The starting design is an antibody Fv, with a heavy chain (HC) and a light chain (LC), modelled against helices and an adjoining loop of an SCP2 domain-containing protein. All structures and binding outcomes here are computed, not measured.

Target: MGSSSFRSPQEFREVIDQIFGLMDGDEMGPQLRDADVPQRFEFEDLDLVVNVRAARPDEDGRYIVWEWTDDVDWEPKVRMEMSSETANKYFQGKENIAMAIARRRIKTGGDIKAALALIPVVKPVYARYVDLVEREYPHLKV

Starting design: VH: QVQLVQSGAEVKKPGASVKVSCKASGYTFTNHEIHWVRQAPGQGLEWMGYIDPDDGETKYNEKFRGKATMTSDTSASTAYMELSSLRSDDTAVYYCARDTVHDINFHYWGQGTTVTVSS VL: DIVMTQSPSTLSASVGDRVTITCKASQDVGFWYAWYQQKPGKAPKLLISDLVGRASGVPSRFSGSGSGTEFTLTISSLQPDDFATYFCQQNGGARYTFGQGTKLEIK

Modelled complex:
């Protein structure tokens, strides 16, 4: 297992859950739900998998739903595999995601262009991540 | 505002060398690769390679391996490309170029440096 | 290396015309391609990145389509400022190749 700036897989989940929580709000959520791009993320250095999808009509009050599991009964439209370090750099503006994909720091499958088209929608998350790291997780600062 | 400003035109004799500079401003120099592209007179564009100023990593088009050397000086926010053992067919305009945060394409270009190699 | 072949090499057209320039790649490049414009004595200018769309400041009359091995650049209503040379480029991985160029001339 390679080293990670995250103290544990649980810390990584804690941080990423806050990010998904922001995406599941009124600012970003409607557009993410309407785009309906189910995605699977695998973080190989932490042995973690998260699957995210649009909320179903009977999931009141939600726009997106995410599950920390490697077993879902639906097929992701997009799959991405990366290290936790690549994710941390990306959210702090230190990683060009298109370059990371082209250079295979992020391994991908499916409709990558659909996933990348959502980046402008979630742009507000970047400032919030940097603020979170500076206030509560300074060991993650890059 | 991102700017890439290159050194001025050079006239050299065969066998000499030349070092072209590309001074960057308006962004954090170490956050982006600097690519070099050449254009011989009346010809198309030809990618030569890049340097990553963050760690000094370089990648060269095989055609220019041994001919071109790419370096950077982070304290001066400047990338360099040196051509050695110049020949008349090295006569070209040389551009530096940069990507952007979400794209690998060249959104920013230097103005070009004309290198002329003649007897 | 992936070879990018443009057609036509030269195109004569009038202001107001709709023009199309085609680029073929020797291998499937997916969406890793772009279009550049270059005027004499000037650096190239990015027009279209398939990944992000039209570059900043590029007029909406420029559009790109296609994927894989065949791509087109379309100018819907040609303006005087559009007479230039156009290059396609593949940009997947660490290696970049350009097409040979298409010179767009006034008829």
């Amino acid at each position: 297992m390679g080293s990670s700036s995250f103290r544990s897989p649980q810390e990584f989940r804690e941080v990423i859950d806050q990010i998904f929580g922001l995406m599941d709000g009124d600012e970003m959520g409607p557009q993410l739900r309407d785009a309906d791009v189910p995605q699977r993320f695998e973080f190989e250095d932490l042995d973690l998998v998260v699957n995210v999808r649009a909320a179903r009509p009977d999931e009141d009050g939600r726009y997106i739903v995410w599950e920390w599991t490697d077993d879902v009964d639906w097929e992701p439209k997009v799959r991405m595999e990366m290290s936790s370090e690549t994710a941390n750099k990306y959210f702090q503006g230190k990683e060009n995601i298109a370059m990371a994909i082209a250079r295979r720091r992020i391994k991908t499958g499916g409709d990558i262009k659909a996933a990348l088209a959502l980046i402008p929608v979630v742009k507000p998350v970047y400032a919030r991540y940097v603020d979170l790291v500076e206030r509560e997780y300074p060991h993650l600062k890059v | 505002q991102v700017q890439l400003v290159q050194s001025g035109a050079e006239v050299k004799k065969p066998g000499a060398s030349v070092k072209v500079s590309c001074k960057a401003s308006g962004y954090t120099f170490t956050n982006h690769e600097i690519h070099w592209v050449r254009q011989a007179p009346g010809q198309g564009l030809e990618w030569m390679g890049y340097i990553d100023p963050d760690d000094g990593e370089t990648k060269y088009n095989e055609k220019f391996r041994g001919k071109a050397t790419m370096t950077s000086d982070t304290s001066a926010s400047t990338a360099y490309m040196e051509l050695s053992s110049l020949r008349s067919d090295d006569t070209a305009v040389y551009y530096c170029a940069r990507d952007t945060v979400h794209d690998i394409n060249f959104h920013y270009w230097g103005q070009g440096t004309t290198v002329t190699v003649s007897s | 290396d992936i070879v990018m072949t443009q057609s036509p090499s030269t195109l004569s057209a009038s202001v107001g015309d709709r023009v199309t320039i085609t680029c073929k790649a020797s291998q499937d490049v997916g969406f890793w391609y772009a279009w550049y414009q270059q005027k004499p004595g000037k650096a190239p200018k990015l027009l279209i990145s398939d990944l992000v769309g039209r570059a900043s400041g590029v007029p909406s009359r420029f559009s790109g389509s296609g994927s894989g091995t065949e791509f087109t650049l379309t100018i819907s209503s040609l303006q005087p400022d559009d007479f230039a040379t156009y290059f396609c480029q593949q940009n997947g991985g660490a290696r970049y190749t350009f097409g040979q160029g298409t010179k767009l001339e006034i008829k």

Numbering runs sequentially along each chain. HC CDR3 hydrogen-bonds to N96 in the target's loop and rests against target A98, M99 and I119. HC E33 and Y50 engage target R103, while the LC covers a largely hydrophobic helical surface and pairs its D50 with target K113. Each candidate is made from the best design so far, called the parent.

## HC Y50D with LC G93A

HC Y50 lies against target R103 and hydrogen-bonds to it, while LC G93 grazes target A102 and R103. What do HC Y50D and LC G93A do to binding?

Result: Predicted binding becomes much weaker, with no reliable pose. Losing the ring beside the arginine may matter, though either mutation could be responsible.

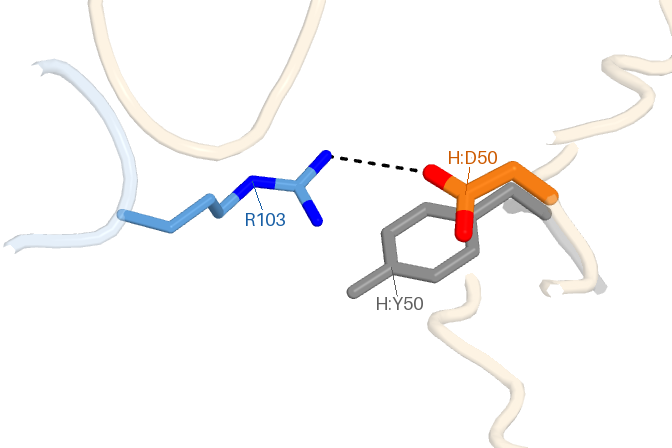
HC Y50D beside target R103, with the old side chain gray, the new one orange and the target blue. Each close-up shows one of several predicted models, with close polar atoms joined by dashes; the text goes by what most predictions agree on, which may be fewer bonds.

## HC Y50T with LC Y96Q

LC Y96 brushes target M99 and R103, the arginine that HC Y50 holds. Would a candidate with HC Y50T and LC Y96Q outcompete the parent?

Result: No, it is predicted to lose badly, and its placement is uncertain. Both candidates lacking HC Y50 suffer, which implicates the tyrosine without isolating it.

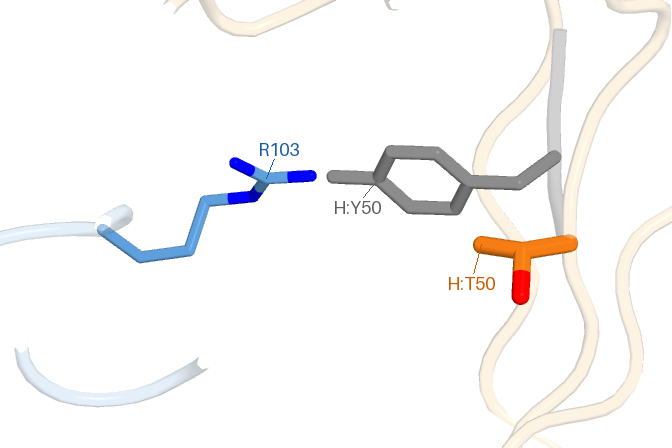
HC Y50T beside target R103.

## LC W32F

LC W32, in CDR1, covers target A98, I101 and A102. Is LC W32F bad news for binding?

Result: Yes, predicted binding drops. No dependable pose emerges, but the smaller ring probably covers less of this hydrophobic patch.

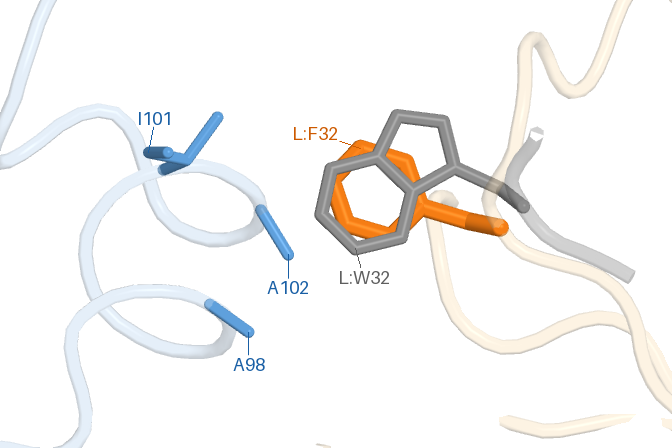
LC W32F with target A98, I101 and A102.

## HC E33I with HC D99E

HC E33 forms a salt bridge with target R103, and HC D99 hydrogen-bonds to target N96. Would HC E33I with D99E disrupt binding?

Result: Yes, modelled binding is severely disrupted, leaving the pose unresolved. Isoleucine cannot form the salt bridge, a plausible cause, though the longer acid at HC 99 may contribute.

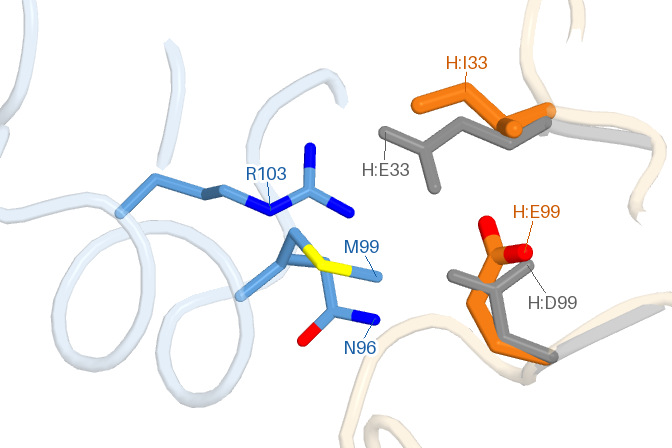
HC E33I and D99E laid onto the parent's pose, with target N96, M99 and R103.

## HC T100P with LC F31L

HC T100 hydrogen-bonds through its backbone to target N96, and LC F31 leans on target I112 and K113. Does a candidate with HC T100P and LC F31L bind less well?

Result: Yes, it is predicted to bind less well, and its contacts are uncertain. Proline may distort the CDR3 loop, or leucine may fit less snugly than the ring.

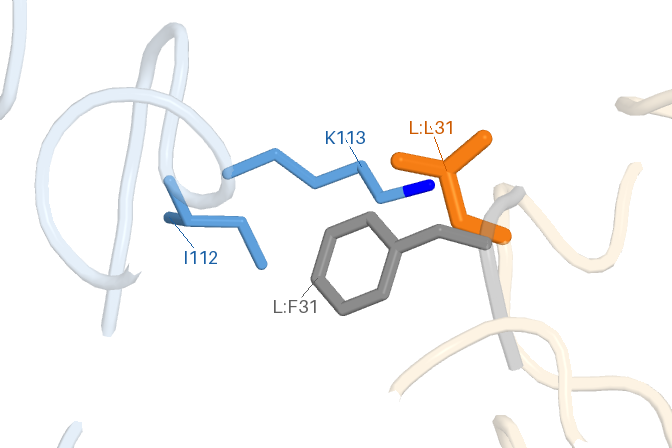
LC F31L with target I112 and K113.

## LC L51W

LC L51, in CDR2, meets target L116. Does the LC L51W candidate hold on as well as the parent?

Result: No, its predicted hold is far weaker. There is no trustworthy pose, but tryptophan may be too bulky here.

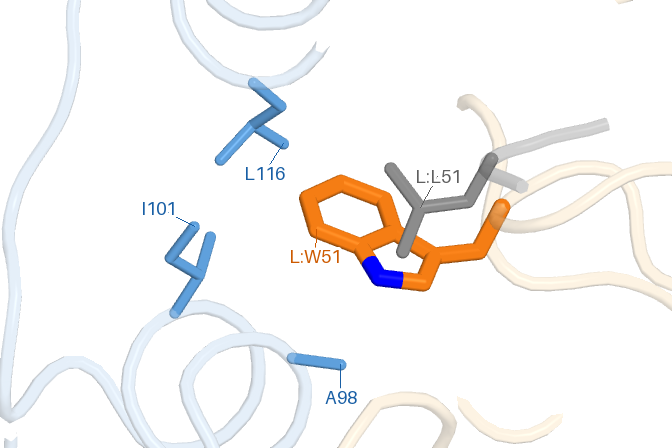
LC L51W with target A98, I101 and L116.

## HC V101M

HC V101, in CDR3, makes a backbone hydrogen bond to target N96. What consequence does HC V101M have?

Result: Predicted binding becomes stronger, and this candidate is the new parent. Methionine reaches target Y90 and Y126, and its backbone now bonds to that of target I97. The longer, flexible side chain probably finds aromatic surface beyond valine's reach.

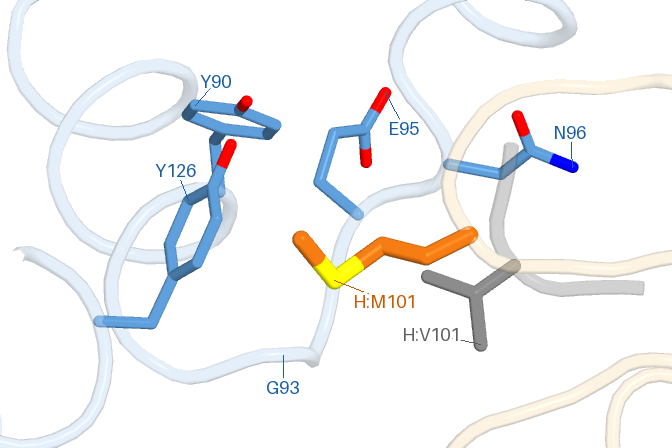
HC V101M with target Y90, G93, E95, N96 and Y126.

## HC I104V with LC N91S

HC I104 sits against target A98 and M99, while LC N91 has no lasting target contact. Would a candidate with HC I104V and LC N91S outcompete the parent?

Result: Yes, it is predicted to, and both mutations carry forward. Valine keeps the same partners, serine still makes no steady contact, and HC D99 now touches target M99. Smaller side chains may let the loops settle better, but neither mutation can be credited alone.

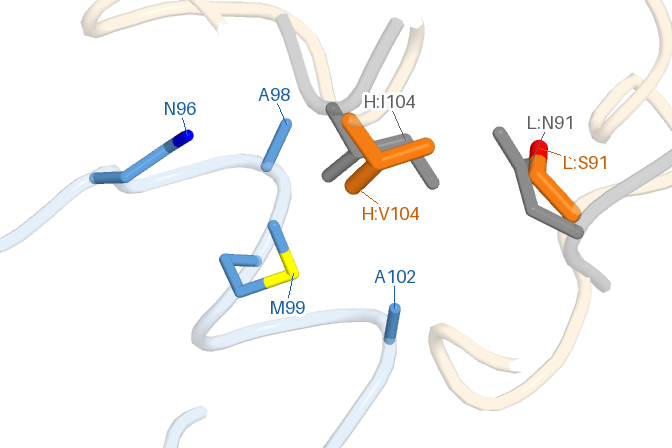
HC I104V and LC N91S with target N96, A98, M99 and A102.

## HC D99F

HC D99 now both hydrogen-bonds to target N96 and touches target M99. Is HC D99F bad news?

Result: Yes, predicted binding falls sharply, with no settled pose. Phenylalanine cannot make the side-chain hydrogen bond, and its bulk may crowd the base of the loop.

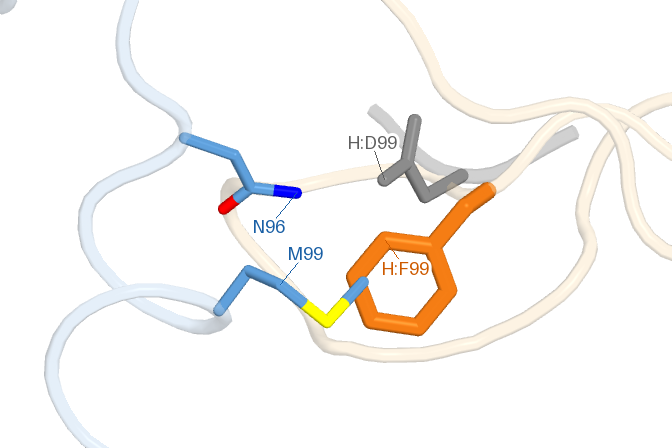
HC D99F laid onto the parent's pose, with target N96 and M99.

## LC F31D with LC G93L

LC F31 rests on target I112 and K113, and LC G93 skims target A102 and R103. Would LC F31D with G93L disrupt binding?

Result: Yes, the predicted disruption is large, and the complex cannot be placed reliably. Aspartate may sit poorly against isoleucine, or leucine may not fit where glycine does.

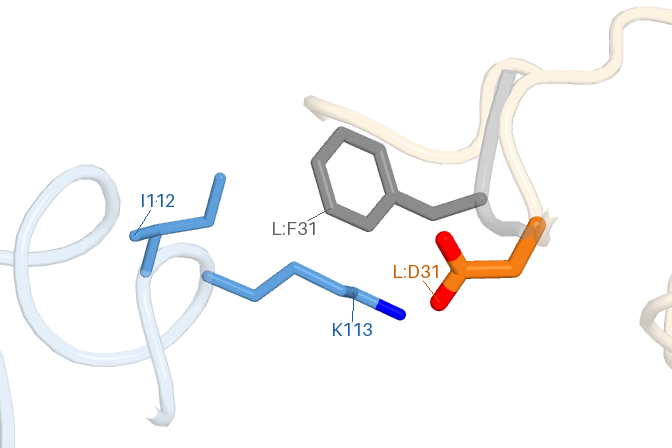
LC F31D laid onto the parent's pose, with target I112 and K113.

## LC W32V

In this parent, LC W32 contacts target I101 and A102. Does the LC W32V candidate bind less well?

Result: Yes, far less well in the prediction, with no clear pose. Together with the milder loss for phenylalanine, this suggests that the patch favors a broad aromatic face.

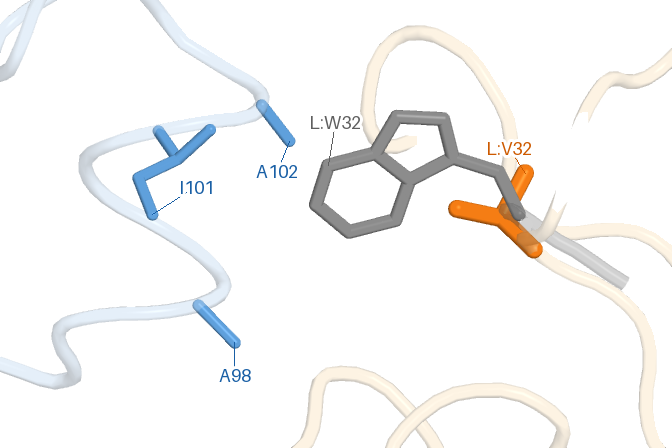
LC W32V with target A98, I101 and A102.

## HC D103R

HC D103 bonds to target N96 through its backbone. Does the HC D103R candidate hold on as well as before?

Result: No, its computed hold is much weaker, and its position is uncertain. A long, positive side chain may be unwelcome at a site that already carries lysines and arginine.

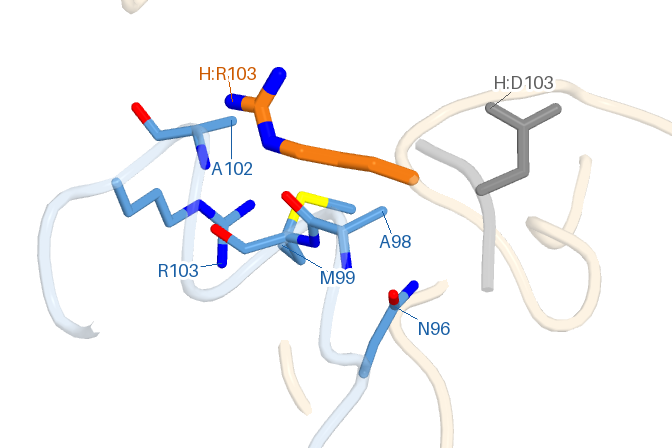
HC D103R laid onto the parent's pose, with target N96, A98, M99, A102 and R103.

## HC D103T

Threonine puts a small, neutral side chain at the same backbone contact with target N96. What does HC D103T do to binding?

Result: Predicted binding becomes much weaker. That backbone bond survives and HC E33 gains contact with target M99, but hydrogen bonds from HC N31 to target K94 and from HC M101 to target I97 disappear. Aspartate may help through its charge or by shaping the loop.

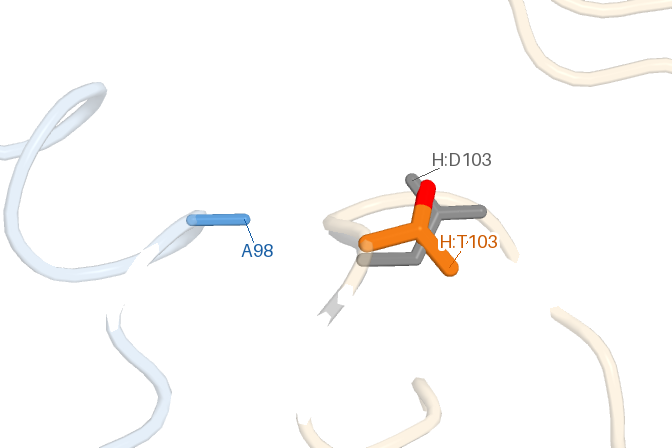
HC D103T beside target A98.

## HC D99P with HC T100D

HC D99 and the backbone of HC T100 both hydrogen-bond to target N96, and HC D99 also touches target M99. Would a candidate with HC D99P and T100D outcompete the parent?

Result: Yes, it is expected to, and it becomes the parent. Proline keeps only the contact with target M99, while HC D100 retains the backbone bond. HC M101 trades its bond to target I97 for packing against N96, and HC H102 gains contact with target Y90 and a backbone bond to N96.

The pair may favor a better-fitting loop shape. The hydrogen bond from HC 99 looks dispensable here, so bulk is the likelier problem with phenylalanine.

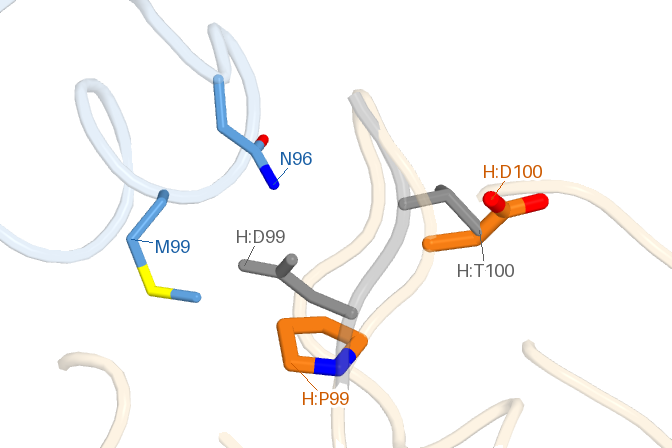
HC D99P and T100D with target N96 and M99.

## HC V104P

HC V104 nestles against target A98 and M99. Is HC V104P bad news?

Result: Yes, predicted binding is far weaker. Proline keeps target M99 but loses A98, and HC H102 loses its contact with target Y90 and backbone bond to N96. HC M101 switches from packing against target N96 to a backbone bond, and HC D54 gains a salt bridge with target K94. Proline here probably bends the loop out of its close fit.

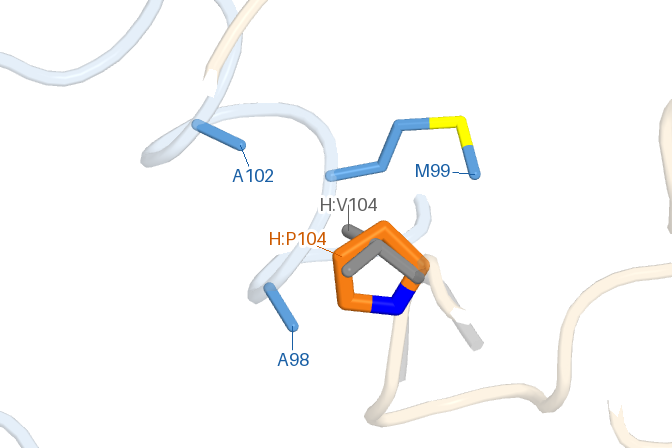
HC V104P with target A98, M99 and A102.

## LC L51I with LC Y96S

LC L51 presses on target L116, and LC Y96 just reaches target M99. Would LC L51I with Y96S disrupt binding?

Result: Yes, predicted binding weakens. Isoleucine only grazes target A98, serine has no stable contact, and HC H102 stops packing against target N96. LC F31 picks up target L116 and LC G93 bonds to the backbone of target A102, apparently without making up the loss. Either mutation could be the cause.

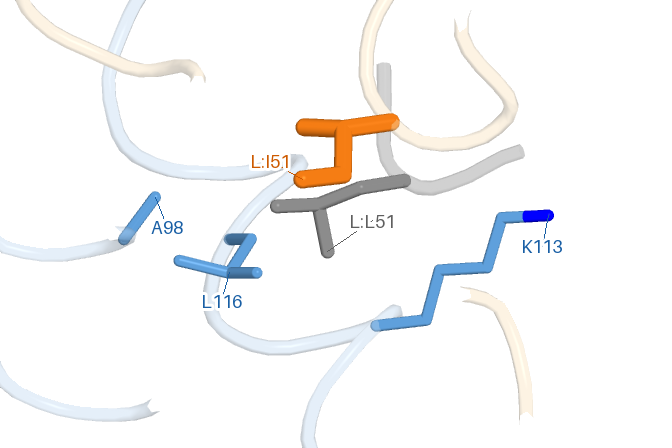
LC L51I with target A98, K113 and L116.

## The resulting design

The best design carries HC D99P, T100D, V101M and I104V with LC N91S. It has a confidently modelled interface and is predicted to bind far better than the start.

Final design: VH: QVQLVQSGAEVKKPGASVKVSCKASGYTFTNHEIHWVRQAPGQGLEWMGYIDPDDGETKYNEKFRGKATMTSDTSASTAYMELSSLRSDDTAVYYCARPDMHDVNFHYWGQGTTVTVSS VL: DIVMTQSPSTLSASVGDRVTITCKASQDVGFWYAWYQQKPGKAPKLLISDLVGRASGVPSRFSGSGSGTEFTLTISSLQPDDFATYFCQQSGGARYTFGQGTKLEIK

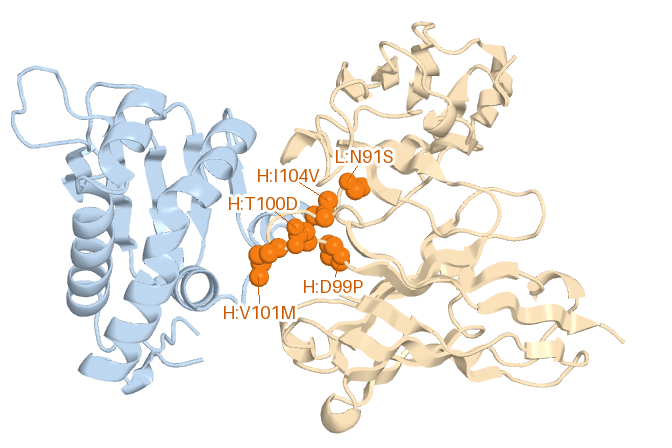
The final complex, with the target pale blue, the binder pale orange and side chains that differ from the start as orange spheres.

## What this target wants

The predictions favor an HC CDR3 whose backbone surrounds target N96, with hydrogen bonds from HC 100, 102 and 103. That loop does best with proline and aspartate together at 99 and 100, aspartate at 103 and a compact aliphatic residue at 104. HC M101 ends up against target G93 and N96, while HC H102 reaches target Y90, I97 and I119.

Around the loop, the favored design meets positive charges with acidic and polar partners: HC E33 and Y50 for target R103, HC N31 for target K94, and LC D50 for target K113. The hydrophobic helical surface suits LC W32, flanked by LC F31 and L51.

The predictions argue against shrinking LC W32, putting large rings at LC 51 or HC 99, replacing HC D103 with arginine or threonine, and placing proline at HC 104. Removing the partners of target R103 also looks costly, though that evidence comes only from paired mutations.